The target was a DUF2087 domain-containing protein from Devosiaceae.

Target sequence: MTDSGPPDPALEKRITRTARCFDATGRLMRWPSRRADQELALWIVWSQLPADGQLSELEVNAMLRTWHDYEDYVLLRRELCDLDLLRRTPDGRIYRRVAREMPADAAALLARIA

Starting nanobody, numbered sequentially along its chain: QVQLQESGGGLVQAGGSLRLSCTTSGFTDGIRLLSWFRQAPGEEREFVGAIDTSGDRTYYADSVKGRFTISRDNAKNTFYLQMNSLKTEDTAVYYCAAFELNLRSSSPSFYWGQGTQVTVSS

All structures and effects on binding described here were computed predictions, not measurements.

Swapping aspartate 52 to arginine in the binder's CDR2 was predicted to impair binding. Asp52 had only grazed target Arg27 and Thr66, and the variant could not be placed reliably on the target. Repulsion from Arg27 is plausible, but there was no dependable structure to support it.

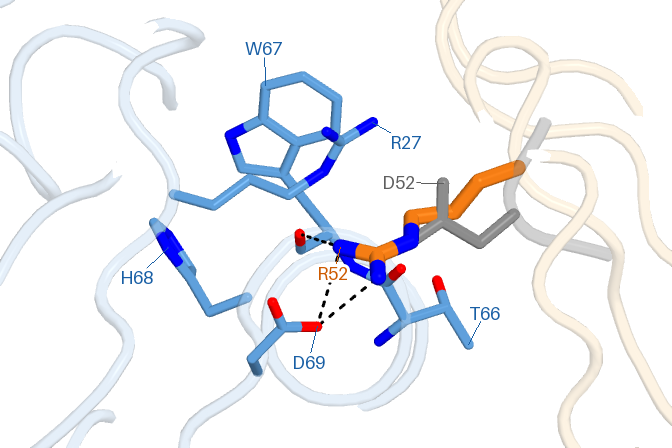
Aspartate 52 to arginine, with the old side chain in gray, the new one in orange, and target Arg27, Thr66, Trp67, His68 and Asp69 in blue. The close-ups each come from a single predicted structure, whose polar contacts are dashed; only those that persist from model to model count as bonds in the text.

With leucine 101 to proline in CDR3, predicted affinity was higher, making this the best design so far. Leucine had rested against target Gln48 and Trp67, whereas proline kept only Trp67. Nearby, the backbone of binder Asn102 gained a hydrogen bond to Gln48, and binder Pro108 reached target Leu49. Binder Arg57 also no longer lay close to the like charge of target Arg27. Proline restricts the backbone, so it may have held the loop in a shape that suited its neighbors.

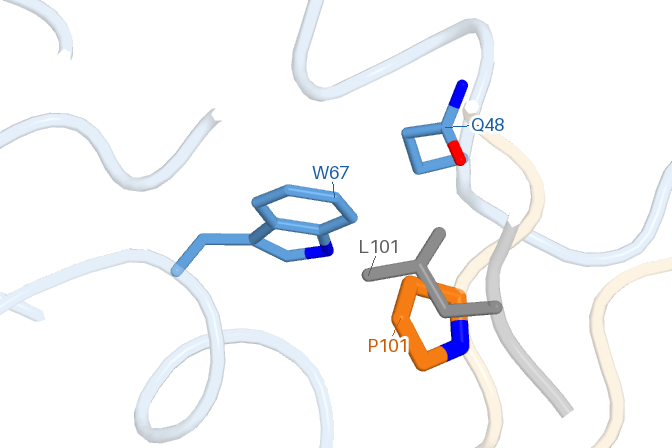
Leucine 101 to proline, beside target Gln48 and Trp67.

A design carrying leucine 103 to arginine, also in CDR3, was predicted to bind worse. Leucine had nestled against target Gln48, Trp67 and Leu110, but arginine found no lasting partner, and the contacts just gained by binder Asn102 and Pro108 disappeared. This largely nonpolar patch probably offered a charged side chain little in return for shedding water.

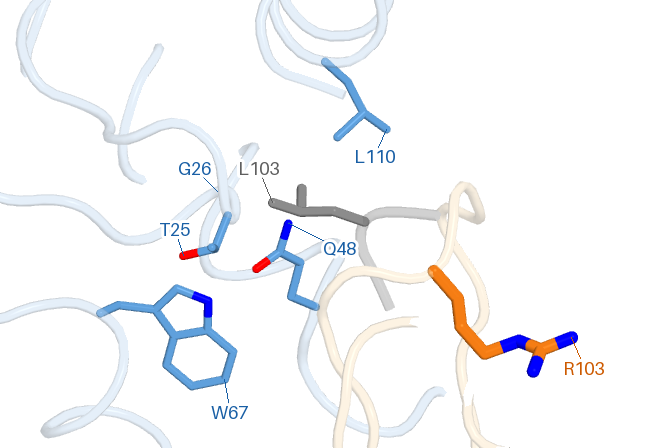
Leucine 103 to arginine, with target Gly26, Gln48, Trp67 and Leu110.

Changing proline 108 to methionine in CDR3 made predicted affinity far lower. The proline ring had lain against target Gln48 and Leu49, and the variant gave no trustworthy binding arrangement. A long, flexible side chain may have fitted poorly where the compact ring had been.

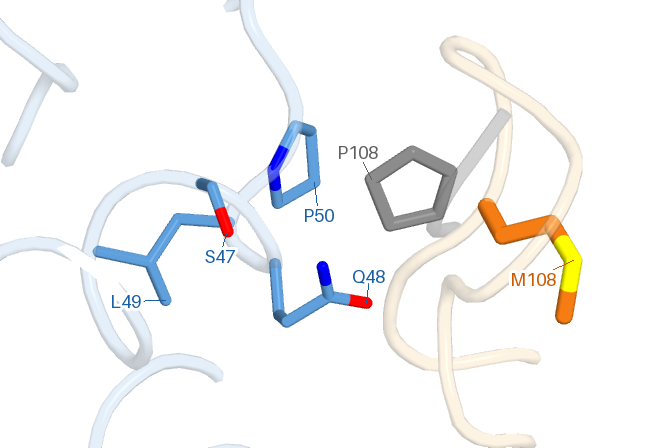
Proline 108 to methionine, with the variant overlaid on the earlier pose near target Ser47, Gln48, Leu49 and Pro50.

The CDR3 swap of phenylalanine 110 to glutamine was predicted to improve binding greatly and was carried forward. Phenylalanine had pressed against target Glu59, Ala62 and Met63, while glutamine only brushed Pro50, Glu59 and Met63. Meanwhile, binder Phe99 gained contact with target Pro50. Removing a bulky ring beside an acidic residue may have let the loop settle better, although the contacts alone did not explain so large a gain.

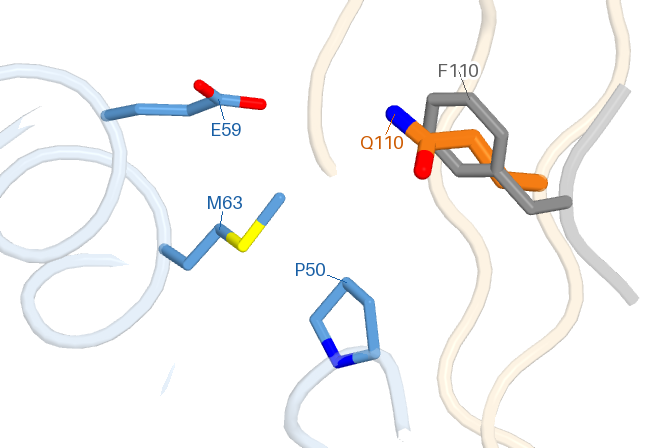
Phenylalanine 110 to glutamine, with the old binder overlaid on the new pose near target Pro50, Glu59 and Met63.

With proline 108 to serine, the nanobody was predicted to bind far worse. Proline by now lay along target Gln48, Leu49 and Pro50, which serine scarcely reached, and the backbone of binder Ser105 lost its hydrogen bond to Gln48. In this version of the loop, the ring's packing or stiffness appeared important.

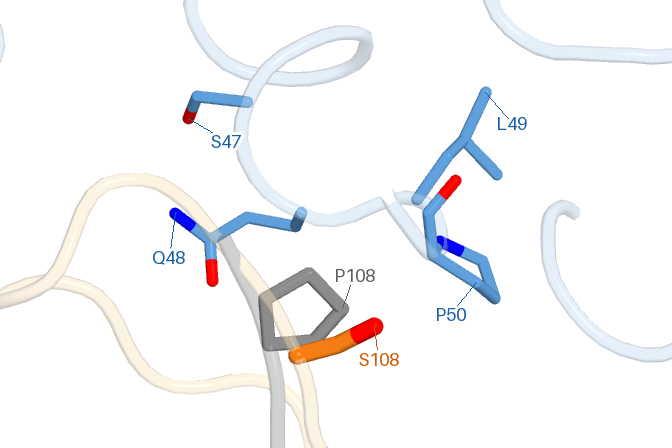
Proline 108 to serine, facing target Ser47, Gln48, Leu49 and Pro50.

In CDR1, leucine 33 to phenylalanine sharply lowered predicted affinity. Leucine had touched Ala62 on a target helix, and the ring extended to Met63 and Thr66 as well. Other contacts shifted: binder Ser54 gained a hydrogen bond to target Arg27, but binder Phe99 left target Met63, and the backbone bond between binder Ser107 and target Ser47 broke. The larger side chain may have pushed the binder out of its preferred seating.

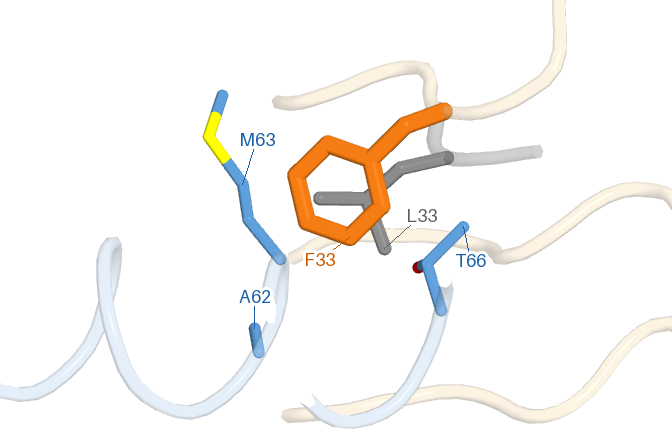
Leucine 33 to phenylalanine, against target Ala62, Met63 and Thr66.

Swapping asparagine 102 to tyrosine in CDR3 was predicted to impair binding severely. The backbone hydrogen bond from this position to target Gln48 gave way to a glancing contact. Binder Arg32, Ser105 and Ser107 also lost their hydrogen bonds to target Thr66, Gln48 and Ser47, respectively. Although binder Phe99 gained some packing, the scattered losses suggested that tyrosine disturbed the fit well beyond its own position.

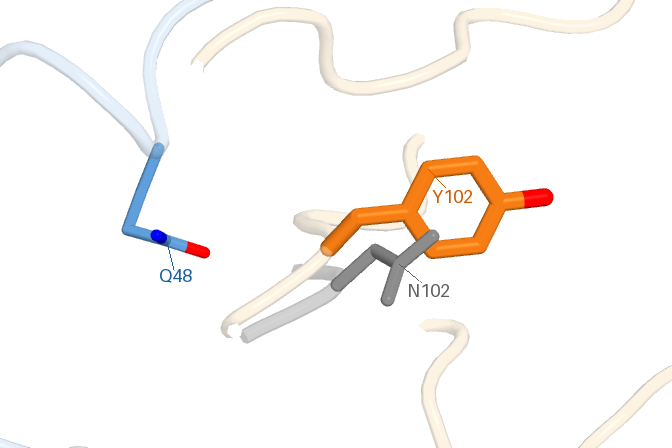
Asparagine 102 to tyrosine, next to target Gln48.

For serine 105 to tryptophan in CDR3, predicted affinity was lower. The serine backbone had hydrogen-bonded to target Gln48, whereas tryptophan made no persistent contact, and the backbone of binder Ser106 lost its bond to target Arg97. The large ring seemed to unsettle the loop without finding a surface to cover.

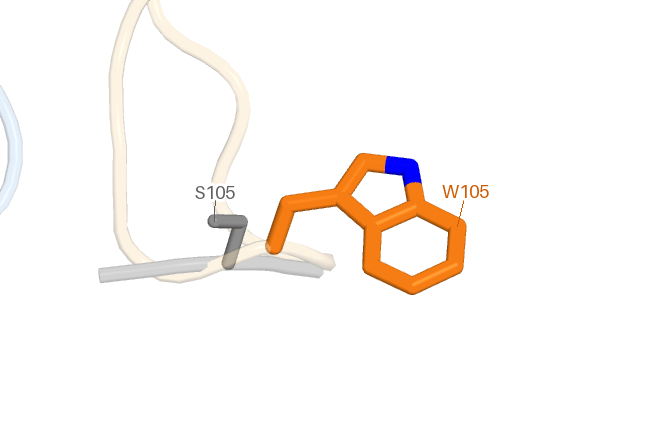
Serine 105 to tryptophan, with no target residue near enough to be drawn.

A design combining phenylalanine 99 to asparagine and leucine 103 to phenylalanine in CDR3 was predicted to bind much worse. Position 99 traded target Pro50 and Met63 for Trp67. Phe103 kept the leucine's contacts with target Gln48, Leu110 and Ala114 and added Gly26 and Ile113, while binder Ser105 lost its bond to Gln48. Either the missing ring over Met63 or the extra bulk at 103 could have been responsible, since neither swap was made alone.

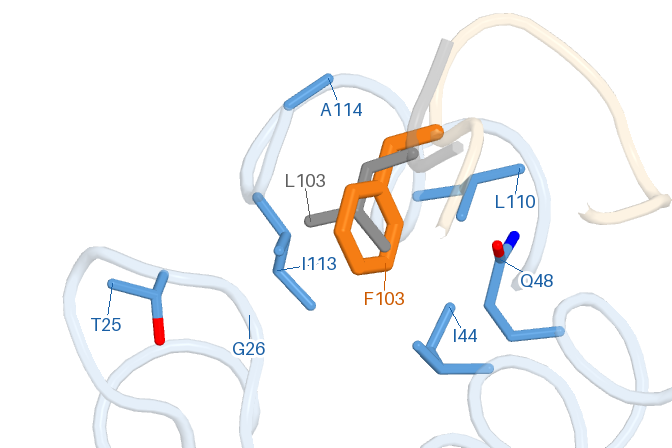
Leucine 103 to phenylalanine, among target Gly26, Gln48, Leu110, Ile113 and Ala114.

Pairing phenylalanine 99 to tyrosine with serine 106 to glycine in CDR3 was predicted to improve binding, and this became the best design so far. Tyrosine stayed on target Met63 and, while leaving Pro50, added hydrogen bonds to Trp67 and the backbone of Gln48. Gly106 gave up the backbone bond to target Arg97 and only skimmed Ser47, Gln48 and Leu110. Binder Leu103 reached target Ile113, although binder Ser105 and Ser107 lost their backbone bonds to the target. An aromatic ring with a hydroxyl is a plausible match for this partly polar site, but the gain belonged to the pair of swaps.

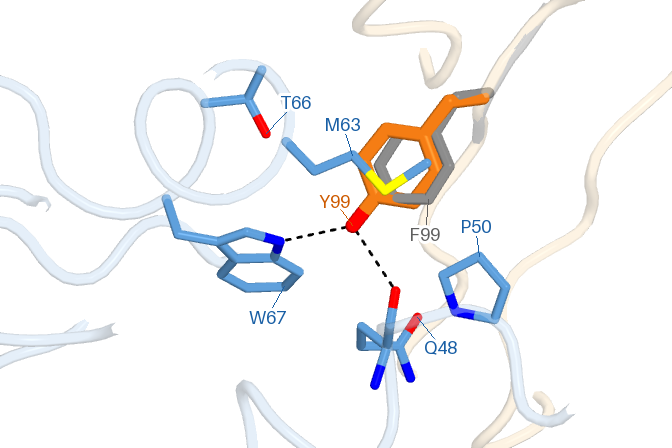
Phenylalanine 99 to tyrosine, with target Gln48, Pro50, Met63, Thr66 and Trp67.

Changing arginine 32 to serine in CDR1 lowered predicted affinity. Arginine had hydrogen-bonded to the backbones of target Thr25 and Thr66 while lying against Thr66 and Trp67. Serine retained only the packing with Thr66, and binder Pro101 lost touch with target Gln48. Serine was probably too short to bridge the target's loop and helix.

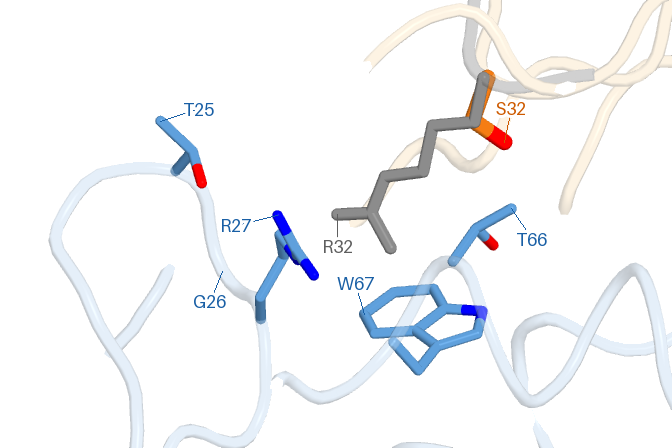
Arginine 32 to serine, near target Thr25, Gly26, Arg27, Thr66 and Trp67.

The CDR2 swap of arginine 57 to glutamate left predicted affinity about the same and was not kept. Arginine had formed a salt bridge with target Asp69 while lying against the like-charged Arg65. Glutamate paired with Arg65 instead. Because the target offered both charges here, one salt bridge apparently stood in for the other.

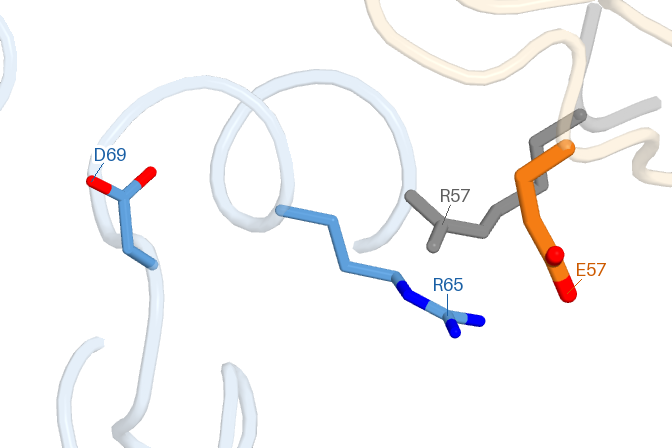
Arginine 57 to glutamate, beside target Arg65 and Asp69.

Proline 108 to serine, now made in the loop containing Tyr99 and Gly106, had little effect on predicted binding, and proline stayed. Where proline had touched target Gln48 and Leu49, serine sat against Gln48 and hydrogen-bonded to its backbone. That bond, absent from the earlier serine design, may have made up for the missing ring. The cost of this swap evidently depended on the rest of the loop.

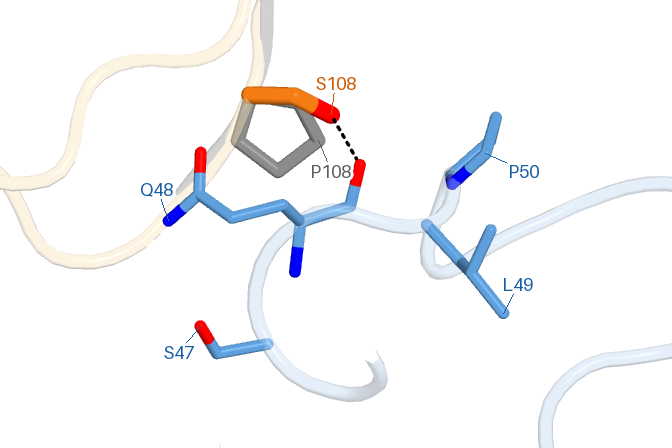
Proline 108 to serine, alongside target Ser47, Gln48, Leu49 and Pro50.

With leucine 34 to serine in CDR1 and glycine 106 to serine in CDR3, the design was predicted to bind worse. Position 34 had no stable target contact in either form, and Ser106 lacked even the light contacts of glycine. Binder Pro108 also came away from target Gln48 and Leu49. Leu34 may have supported the nanobody's own fold, or glycine may have allowed a useful turn, but these effects could not be separated.

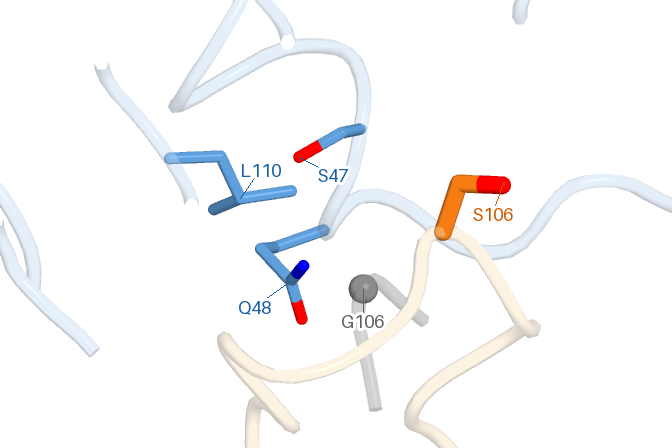
Glycine 106 to serine, with target Ser47, Gln48 and Leu110.

Swapping serine 107 to glycine in CDR3 left predicted binding essentially unchanged, and serine was retained. Both residues made only faint contact with target Ser47 and Gln48, which suggested that this side chain contributed little.

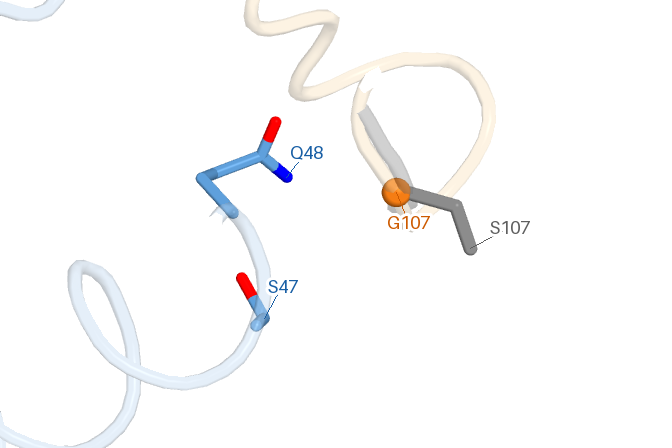
Serine 107 to glycine, near target Ser47 and Gln48.

For leucine 33 to tyrosine in CDR1, predicted affinity was far lower. Leucine had fitted against target Ala62 and Met63, and tyrosine added Thr66, just as phenylalanine had. Both aromatic swaps thus touched more of the helix and fared much worse, suggesting that there was too little room for a ring.

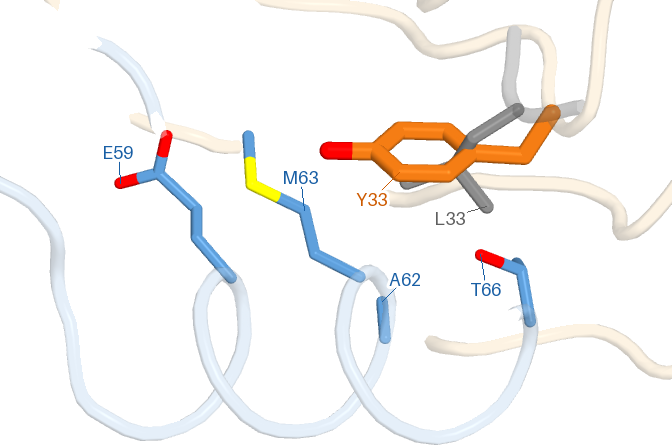
Leucine 33 to tyrosine, against target Glu59, Ala62, Met63 and Thr66.

A design with arginine 57 to aspartate in CDR2 and glycine 106 to histidine in CDR3 was predicted to bind about as well as the best design so far and was not adopted. Like glutamate, aspartate replaced the salt bridge to target Asp69 with one to Arg65. His106 leaned on target Met102 and made a backbone hydrogen bond to Arg97, while binder Ser105 and Ser107 regained their backbone bonds to target Gln48 and Ser47. The contacts did not explain why these additions brought no net gain.

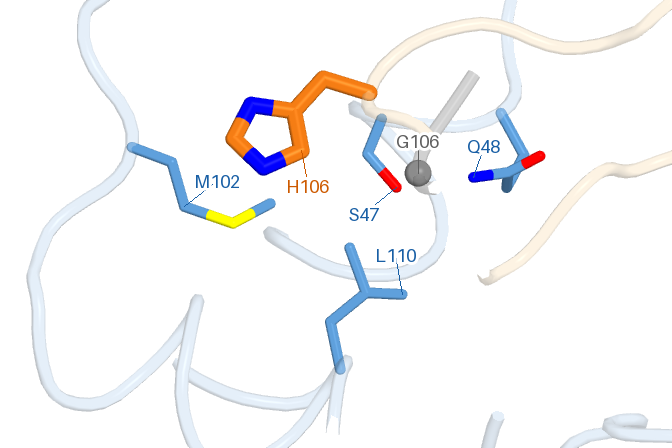
Glycine 106 to histidine, with target Ser47, Gln48, Met102 and Leu110.

Together, asparagine 102 to tyrosine and leucine 103 to methionine in CDR3 were predicted to impair binding greatly. Tyr102 kept the backbone bond to target Gln48 this time and touched Ala114. Met103, however, only grazed Gln48, abandoning the leucine's contacts with target Gly26, Leu110, Ile113 and Ala114, and binder Arg32 slipped off target Trp67. Losing the leucine's packing probably mattered, but Tyr102 had already fared badly alone, so methionine could not be singled out.

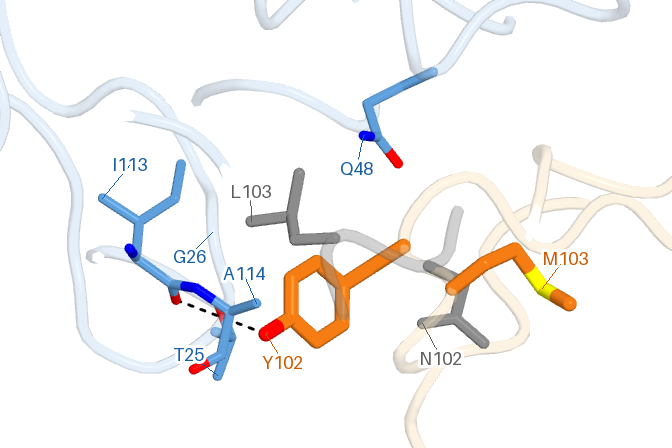
Leucine 103 to methionine and asparagine 102 to tyrosine, with the old binder overlaid on the new pose near target Gly26, Gln48, Ile113 and Ala114.

The best design overall carried phenylalanine 99 to tyrosine, leucine 101 to proline, serine 106 to glycine and phenylalanine 110 to glutamine, all in CDR3. It was predicted to bind far better than the starting nanobody, and its interface was modelled with confidence.

Final sequence: QVQLQESGGGLVQAGGSLRLSCTTSGFTDGIRLLSWFRQAPGEEREFVGAIDTSGDRTYYADSVKGRFTISRDNAKNTFYLQMNSLKTEDTAVYYCAAYEPNLRSGSPSQYWGQGTQVTVSS

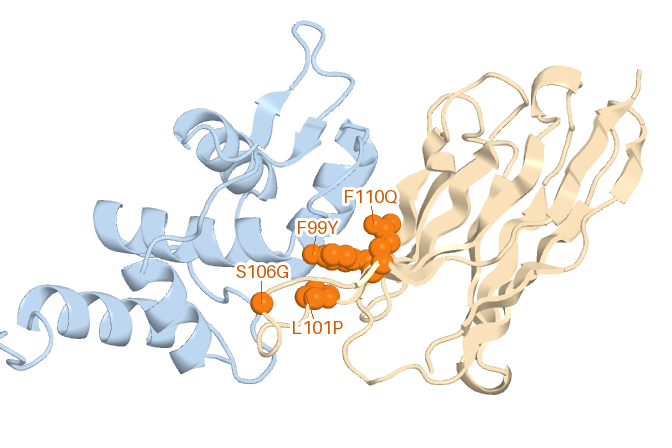
The whole final complex, with the target in pale blue, the binder in pale orange and the side chains that differ from the start as orange spheres.

Against this target, the predictions favored a CDR3 fitted closely around target Gln48 and Trp67. That meant proline at binder position 101, asparagine at 102 with its backbone bonded to Gln48, and leucine at 103 against the nonpolar patch of target Leu110, Ile113 and Ala114. Tyrosine at binder position 99, favored together with glycine at 106, covered target Met63 while supplying hydrogen bonds. Glutamine was much preferred to phenylalanine at binder position 110, and proline was the safest choice at 108, where tolerance of serine depended on the surrounding loop.

Along the target helix, the predictions favored the long reach of binder Arg32 and the moderate aliphatic bulk of Leu33. Binder Phe37, Phe47 and Tyr59 also lay against this helix but were never varied, while position 57 accepted either charge. The swaps to avoid were aromatic rings at binder positions 33, 102 and 105, arginine at 52 or 103, serine at 32 and methionine at 108. Preserving the fit of the loops generally served predicted binding better than adding bulk to touch more of the target.